A binder for this site has to solve a mixed chemical problem. The target, the C-terminal domain of an Rgg-type helix-turn-helix transcriptional regulator from Tetragenococcus halophilus, presents helices rich in leucine, methionine and phenylalanine, with acidic, basic and amide side chains scattered among them. Covering a greasy surface is favorable, but burying a polar group without a partner has a cost.

The target sequence: MLPYSLMIILLQEVLKAQNRYTFYRNSDFIFAMALSNCIDRMIIEGDVTNAIKNLRLLNNLTIEITMDGFRLLAKYYEAKVTFLYLDEIKGEEELLNVLTTSQFLGNGQLVDEIKGLID

The starting design, a 63-residue helical minibinder: MTAEERVREALERARSSAPGSEEAFQAYLKIFKYFLLQNGLERIKRELFREEYEEAIRILEAQ

Predicted structure:
């Protein structure tokens, strides 16, 4: 696992370059996935400011990506940030909404993750 | 060489290369590779994105 400060520096560098390097077939998907991994680390570290900022970016990127998985993943991270750092009662309600959606869609891994988080 | 040492080397190459150059681009791809190989919510992402996730990994590993 990288030192957190290094991960932040790397993300800033990648963001500066991102618009210049969109010539891979799946470049938007690859960047959105990498960004989601960085957001996960920001949440683990308690860096709420960066988590919220980068969740806005992820949501903007996923408007151009026709994969509903990113919308569900973003909703999960939004609920998790709220639950852990902002408003536990509201966050739990949002996590339960994501849980219900994940159960309906058959996303068992996300279901298990949410259950572990709120137990 | 550790993963951190490889990523710091890639960062130095990206910063020392001309903006928009192929060398800078290859350095940024190595940084993307490292981000995608972090083990955060891997199982969730594989389930949500299925073959698109595997293809992304293949593209980055070919670098």
């Amino acid at each position: 696992m990288l030192p957190y400060s290094l991960m932040i520096i790397l993300l800033q560098e990648v963001l500066k370059a991102q618009n210049r390097y969109t010539f891979y077939r799946n470049s938007d998907f690859i960047f959105a996935m990498a960004l989601s991994n960085c957001i996960d680390r920001m949440i683990i570290e308690g860096d709420v400011t960066n988590a919220i900022k980068n969740l806005r970016l992820l949501n903007n990127l996923t408007i151009e990506i026709t994969m509903d998985g990113f919308r569900l993943l973003a909703k999960y991270y939004e609920a998790k940030v709220t639950f852990l750092y902002l408003d536990e009662i509201k966050g739990e309600e949002e996590l339960l909404n994501v849980l219900t959606t994940s159960q309906f869609l058959g996303n068992g891994q996300l279901v298990d993750e949410i259950k572990g988080l709120i137990d | 060489m550790t993963a951190e040492e490889r990523v710091r080397e890639a960062l130095e190459r990206a910063r020392s290369s001309a903006p928009g150059s192929e060398e800078a681009f290859q350095a940024y791809l190595k940084i993307f590779k490292y981000f995608l190989l972090q083990n955060g919510l891997e199982r969730i992402k594989r389930e949500l994105f299925r073959e698109e996730y595997e293809e992304a990994i293949r593209i980055l590993e070919a670098q």

Every structure here is computed, and every gain, loss or tie is an estimate rather than a measurement. Each trial makes one or more replacements in the incumbent, the best design so far, and is judged against it.

The first trial changes Phe35 to Leu and Ile44 to Leu, and the predicted result is worse than the incumbent. Binder position 35, in the second helix, trades the target's Leu11 and Cys38 for Val14 while keeping its backbone hydrogen bond to Asn37. Position 44, in the third helix, loses the target's Glu113 but gains a backbone hydrogen bond to Gln109. Both replacements stay hydrophobic, so shape may be the issue, though neither can be blamed alone.

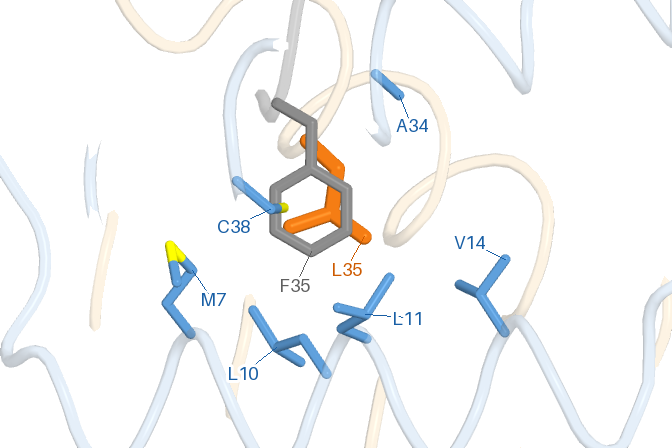
Phe35 to Leu, with the old side chain gray, the new one orange, and target residues including Leu10, Leu11, Val14 and Cys38 blue. Here and below, any dashes link polar atoms that lie close in one sampled model; the text goes by what most predictions agree on, which may be fewer bonds.

Following Arg8 to Leu and Phe25 to Met, the complex is predicted to be about equally stable. In the first helix, leucine rests against the target's Leu6 as arginine did. Methionine at 25 keeps the target's Tyr21 and Phe23 but lets go of Tyr24. Both contacts seem to tolerate other carbon-rich side chains, and the incumbent stays.

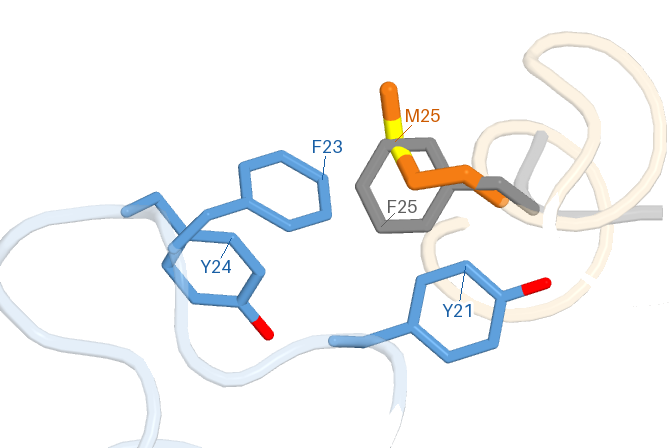
Phe25 to Met beside the target's Tyr21, Phe23 and Tyr24.

Predicted engagement of the target wanes sharply with Arg15 to Phe, Arg43 to Ile and Leu60 to Met. In the incumbent, Arg15 forms a salt bridge with the target's Glu13, Arg43 lies against Gln109, and Leu60 touches Ile30. The variant cannot be placed reliably, so there are no new contacts to read. Phenylalanine cannot pair with a carboxylate as arginine does, which makes position 15 one suspect.

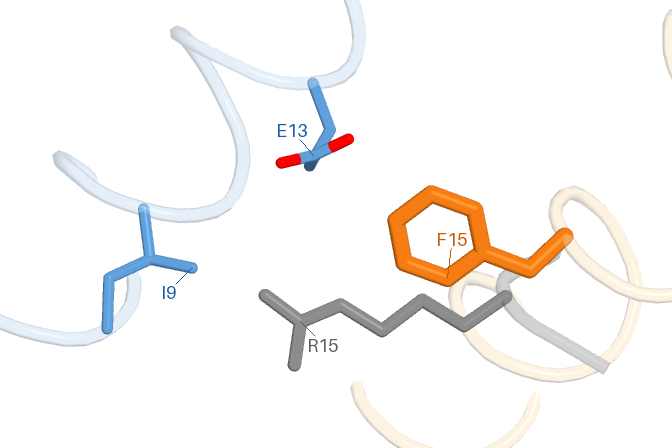
Arg15 to Phe near the target's Ile9 and Glu13.

Were the binder to take on Tyr28 to Phe, Phe35 to Leu and Glu52 to His, the expected result would be an improvement in binding. Phe28 sheds a hydroxyl but still meets the target's Glu13, Val14, Ala17 and Tyr21. Leu35 keeps the target's Leu10, Ala34 and Cys38, giving up Leu11. His52, in the fourth helix, sits against the target's Phe29 and Met67, nonpolar neighbors that plausibly prefer a ring to a carboxylate. Leu35 also featured in the first trial, so the credit remains unassigned. All three replacements enter the incumbent.

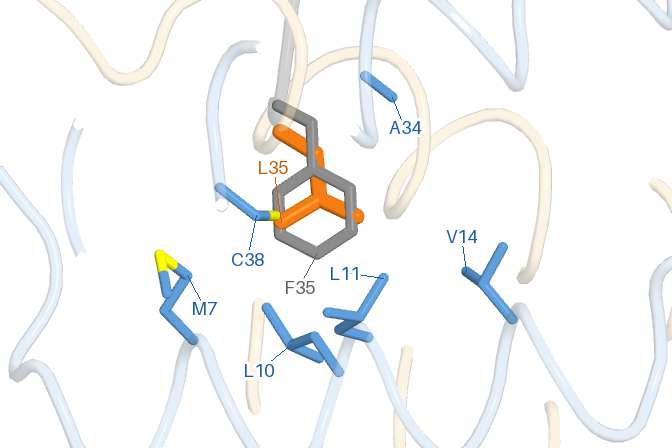
Phe35 to Leu among the target's Leu10, Leu11, Ala34 and Cys38.

Set against this new incumbent, Leu11 to Phe with Leu41 to Tyr is predicted to be far worse. Phe11 keeps the same target neighbors, Ile9, Leu10 and Glu13. Tyr41 leaves the target's Tyr77 and Glu113 for Met1, Asn37, Arg41 and Ile44. Meanwhile the binder loses its Arg15 salt bridge and the backbone hydrogen bond from Leu35. The larger rings may be nudging polar partners out of register.

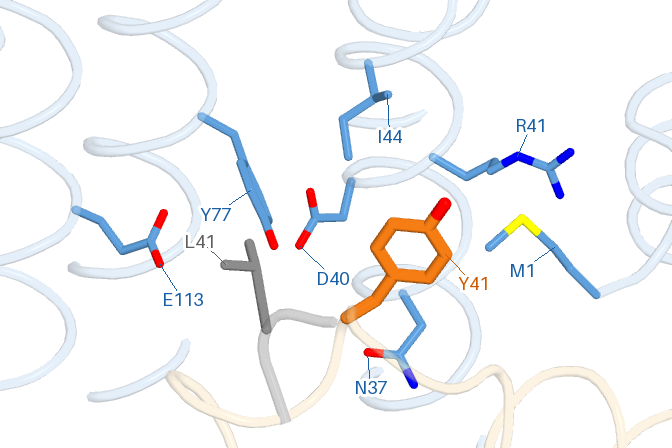
Leu41 to Tyr with the target's Met1, Asn37, Asp40, Arg41, Ile44 and Tyr77.

Following Arg15 to Asn, Phe28 to Trp and Glu47 to Arg, the modelled complex is much less stable. The short, neutral Asn15 hardly reaches the target's Glu13. Trp28 gains a hydrogen bond to the target's Tyr21, but Arg47 gives up the hydrogen bonds that glutamate made to the backbone of Gly108 and Gln109. A carboxylate can accept bonds from backbone amides, whereas arginine is a donor. The polar losses probably outweigh the gain.

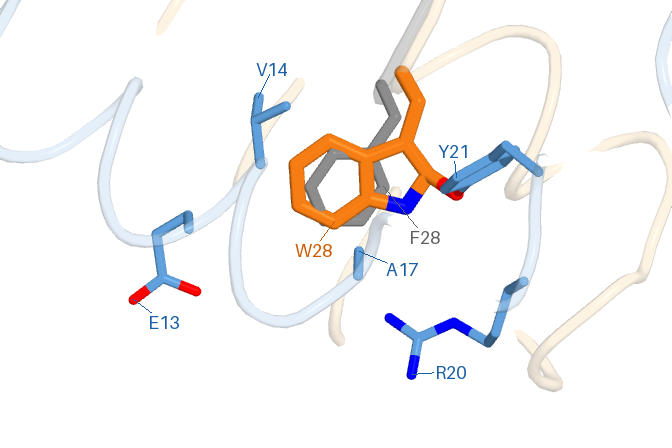
Phe28 to Trp beside the target's Glu13, Val14, Ala17 and Tyr21.

With Arg15 to Leu and Gly20 to Ala, predicted engagement falls steeply, and no trustworthy bound arrangement emerges. Leucine cannot maintain the salt bridge to the target's Glu13. Gly20, which only grazes the target's Arg20, sits in a loop where an added methyl could restrict the backbone. Every replacement of Arg15 has accompanied a large loss, although none was made alone.

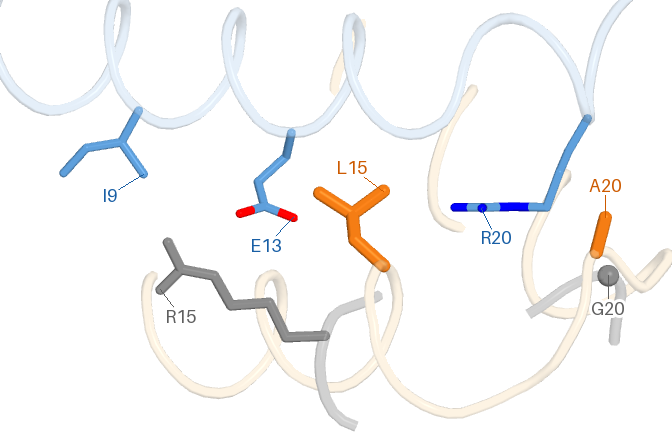
Arg15 to Leu and Gly20 to Ala, laid onto the incumbent's pose near the target's Ile9, Glu13 and Arg20.

Changing Leu48 to Met would, by prediction, greatly improve binding. In the third helix, leucine touches the target's Leu73 and Asn107, while methionine keeps Leu73 and reaches Gly69 instead. Glycine has no side chain, so the slender, flexible methionine may settle into space that branched leucine cannot use. Farther away, the binder's Gly20 gains a backbone hydrogen bond to the target's Tyr21. This lone replacement earns the credit and joins the incumbent.

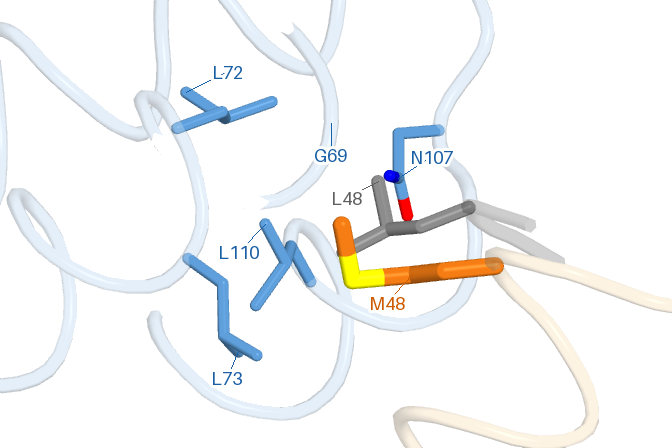
Leu48 to Met with the target's Gly69, Leu72, Leu73 and Asn107.

Compared with that design, Lys45 to Met comes out far worse in the prediction. Lysine hydrogen bonds to the target's Asn37 and Tyr77 and forms a salt bridge with Asp40, while also lying against Leu73. Methionine offers only nonpolar contact with Met33 and Leu73. The two side chains are similar in length, so the missing charged tip is the likely cause.

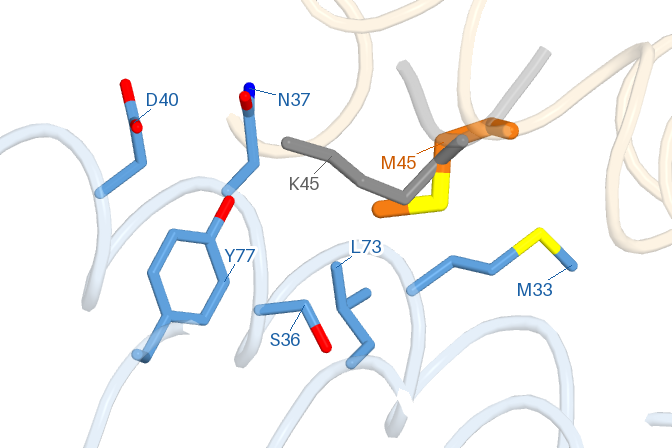
Lys45 to Met with the target's Met33, Asn37, Asp40, Leu73 and Tyr77.

After Val7 to Phe and Pro19 to Ser, the complex is predicted to be far less stable. The binder's Val7 nestles against the target's Leu2 and Leu10, and Pro19 touches Arg20 from a loop. The variant has no dependable placement to inspect. Crowding by the ring and loosening of the loop are both possible, but the contacts cannot decide.

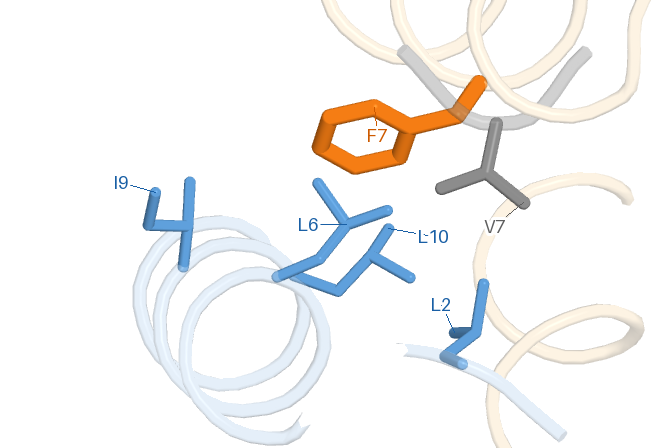
Val7 to Phe near the target's Leu2, Leu6, Ile9 and Leu10.

Modelled engagement by the variant with Phe32 to Ser and Gln63 to Asp weakens greatly. Phe32 covers the target's Val14, Ile30, Phe31 and Ala34, which serine scarcely brushes. At the binder's end, Asp63 loses glutamine's contact with the target's Tyr24. A small polar residue facing a hydrophobic patch seems the likelier problem.

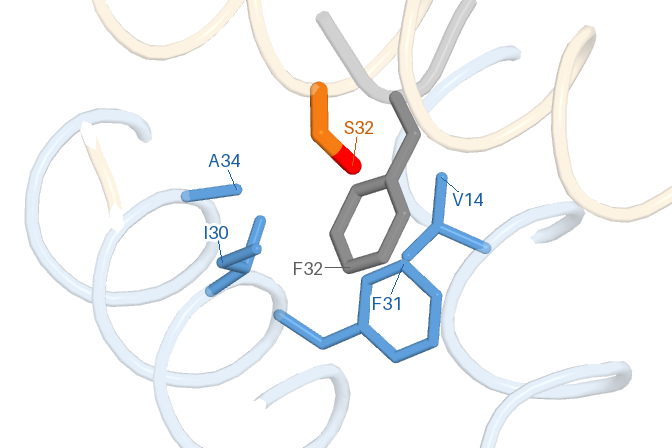
Phe32 to Ser facing the target's Val14, Ile30, Phe31 and Ala34.

Were the binder to adopt Leu35 to Met, Lys45 to Arg and Ala56 to Ser, a loss of binding would be expected. Met35 exchanges the target's Val14 and Cys38 for Leu11 and Ala34. Arg45 preserves the bonds to the target's Asn37, Asp40 and Tyr77 and adds one to Ser36, but loses Leu73. Ser56 puts a hydroxyl beside the target's greasy Ile30. The contacts offer no clear culprit, and keeping the charge at 45 does not protect this combination.

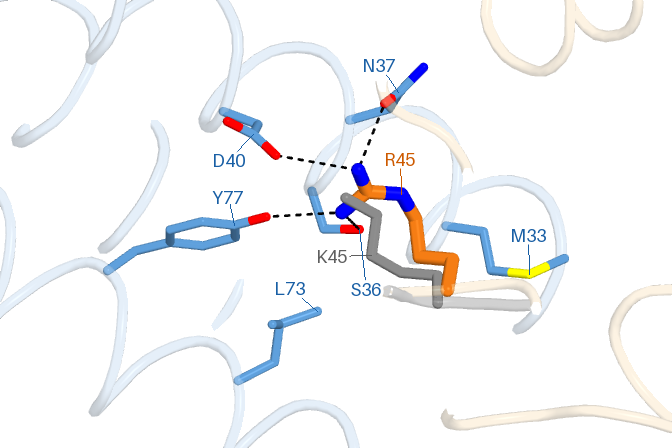
Lys45 to Arg with the target's Ser36, Asn37, Asp40, Leu73 and Tyr77.

Next to the incumbent, Leu36 to Phe with Leu41 to Phe is computed to be roughly equivalent. Phe36 keeps leucine's contacts with the target's Ile30, Met33 and Ala34, and its backbone hydrogen bond to Asn37. Phe41 spreads from the target's Arg41 onto Met1, Asp40 and Ile44. The extra surface brings no net gain, so the incumbent stands. A ring at 41 is evidently tolerable here, so bulk at that position is an incomplete explanation for the earlier tyrosine variant.

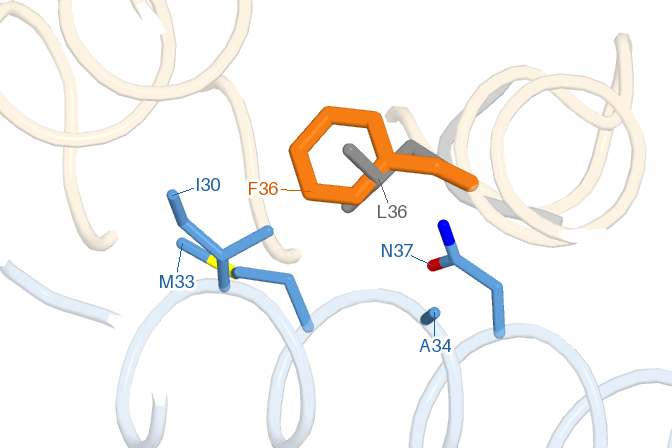
Leu36 to Phe beside the target's Ile30, Met33, Ala34 and Asn37.

Following Arg43 to Glu, Ile44 to Leu and Lys45 to Leu, the predicted complex is less stable. Glu43 forfeits the salt bridge that Arg43 by now makes with the target's Glu113, and Leu44 shifts from Glu113 to Gln109 and Leu110. Leu45 only skims the target's Met33 and Leu73, leaving lysine's polar bonds unmade. That echoes methionine at 45, though the loss is smaller and the blame is shared.

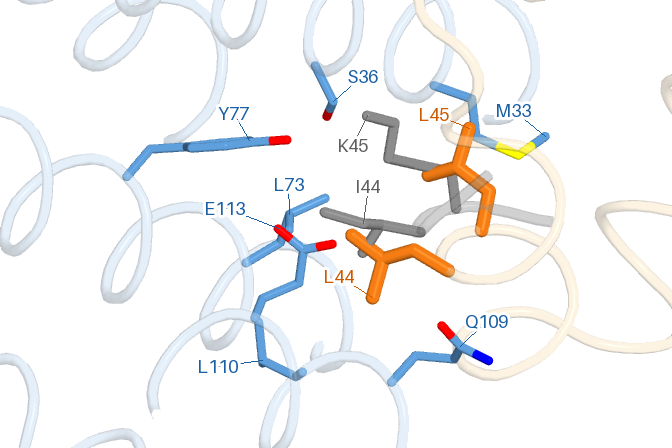
Lys45 to Leu and Ile44 to Leu with the target's Met33, Leu73, Tyr77, Gln109, Leu110 and Glu113.

Engagement by the Ile31 to Val variant drops markedly in the prediction. Both side chains touch the target's Leu10, so the direct contact does little to explain it. Elsewhere, the binder's Leu35 loses its backbone hydrogen bond, and Leu11 and Phe25 lose contact with the target's Ile9 and Phe23, respectively. Removing a single carbon may alter how the second helix sits.

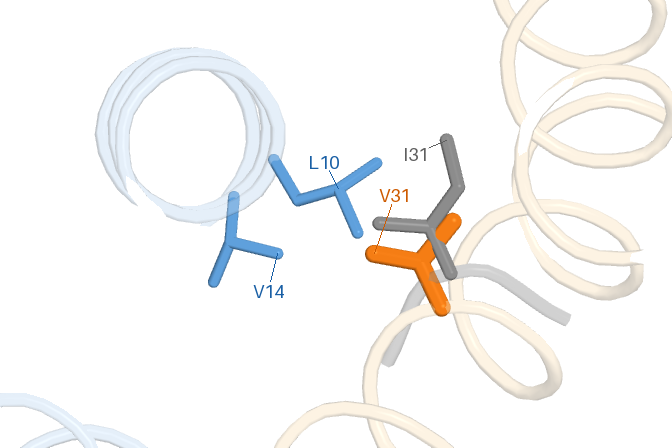
Ile31 to Val beside the target's Leu10 and Val14.

Taking on Phe32 to Leu and Gln63 to Asn would leave predicted binding about unchanged. Leu32 keeps the target's Ile30 and Phe31, exchanging Val14 and Ala34 for Phe23, while the binder's Ile31 picks up Val14. Asn63 has no lasting target contact. The incumbent stays, but the comparison with serine suggests that position 32 needs hydrophobic bulk more than an aromatic ring.

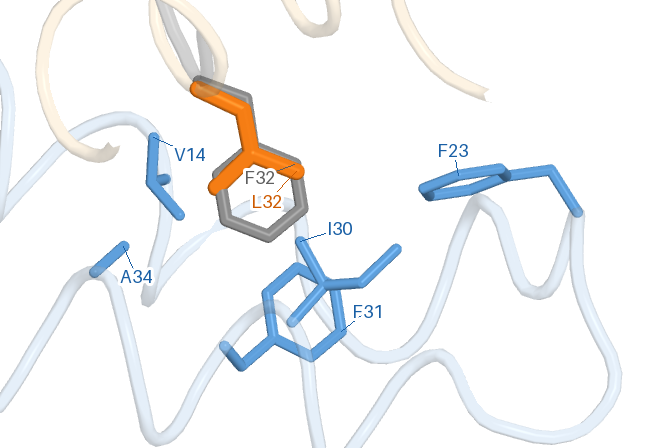
Phe32 to Leu with the target's Val14, Phe23, Ile30, Phe31 and Ala34.

Against the same incumbent, Phe32 to Leu with Arg43 to Gln is predicted to be better. Leu32 again holds the target's Ile30 and Phe31, and the binder's Ile31 again takes up Val14. Gln43 gives up the salt bridge to the target's Glu113 and only grazes Gln109, so that bridge appears dispensable. The previous trial hints that glutamine contributes, but it also changed position 63, and the contacts do not explain the gain. Both replacements are kept.

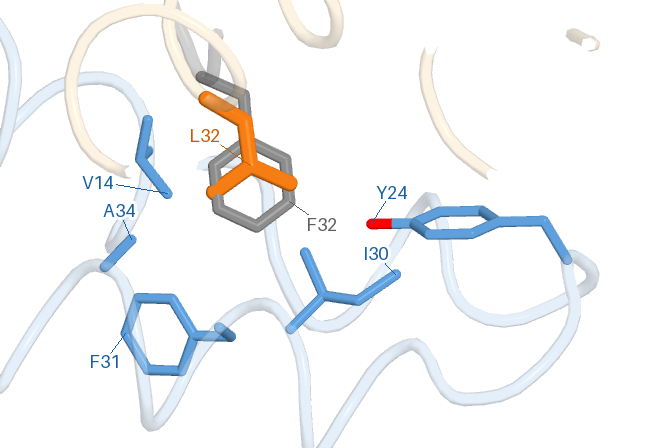
Phe32 to Leu with the target's Val14, Tyr24, Ile30, Phe31 and Ala34.

This variant is the overall best. It carries Tyr28 to Phe, Phe32 to Leu, Phe35 to Leu, Arg43 to Gln, Leu48 to Met and Glu52 to His, and it is predicted to bind far better than the start, with a confidently modelled interface.

The final sequence: MTAEERVREALERARSSAPGSEEAFQAFLKILKYLLLQNGLEQIKREMFREHYEEAIRILEAQ

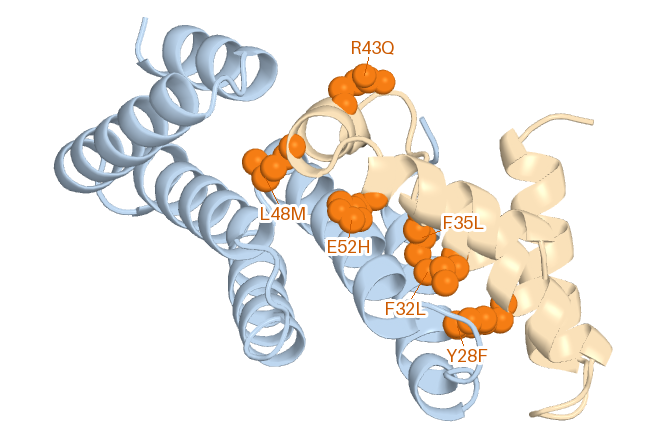
The final complex, with the target pale blue, the binder pale orange and the side chains that differ from the start as orange spheres.

The predictions favor a well-fitted hydrophobic face along the binder's second helix. Phe28 covers the target's Val14, Ala17 and Tyr21, Ile31 and Leu35 meet Leu10, and a sizeable nonpolar residue at 32 covers Ile30 and Phe31. In the third helix they clearly prefer methionine to leucine at 48, against the target's Gly69 and Leu73. Beside it, the untested Phe49 shares the target's Phe29 and Met67 with His52.

They also favor particular polar partners. The best supported is Lys45, facing the target's Asn37, Asp40 and Tyr77. Arg15 opposite the target's Glu13, and Glu47 at the backbone of Gly108 and Gln109, look worth keeping on the evidence of combined replacements, whereas position 43 can do without its charge. The predictions argue against making positions 15 or 45 nonpolar, shortening Ile31 or putting serine at 32, and they suggest caution with large rings at 7 and 11.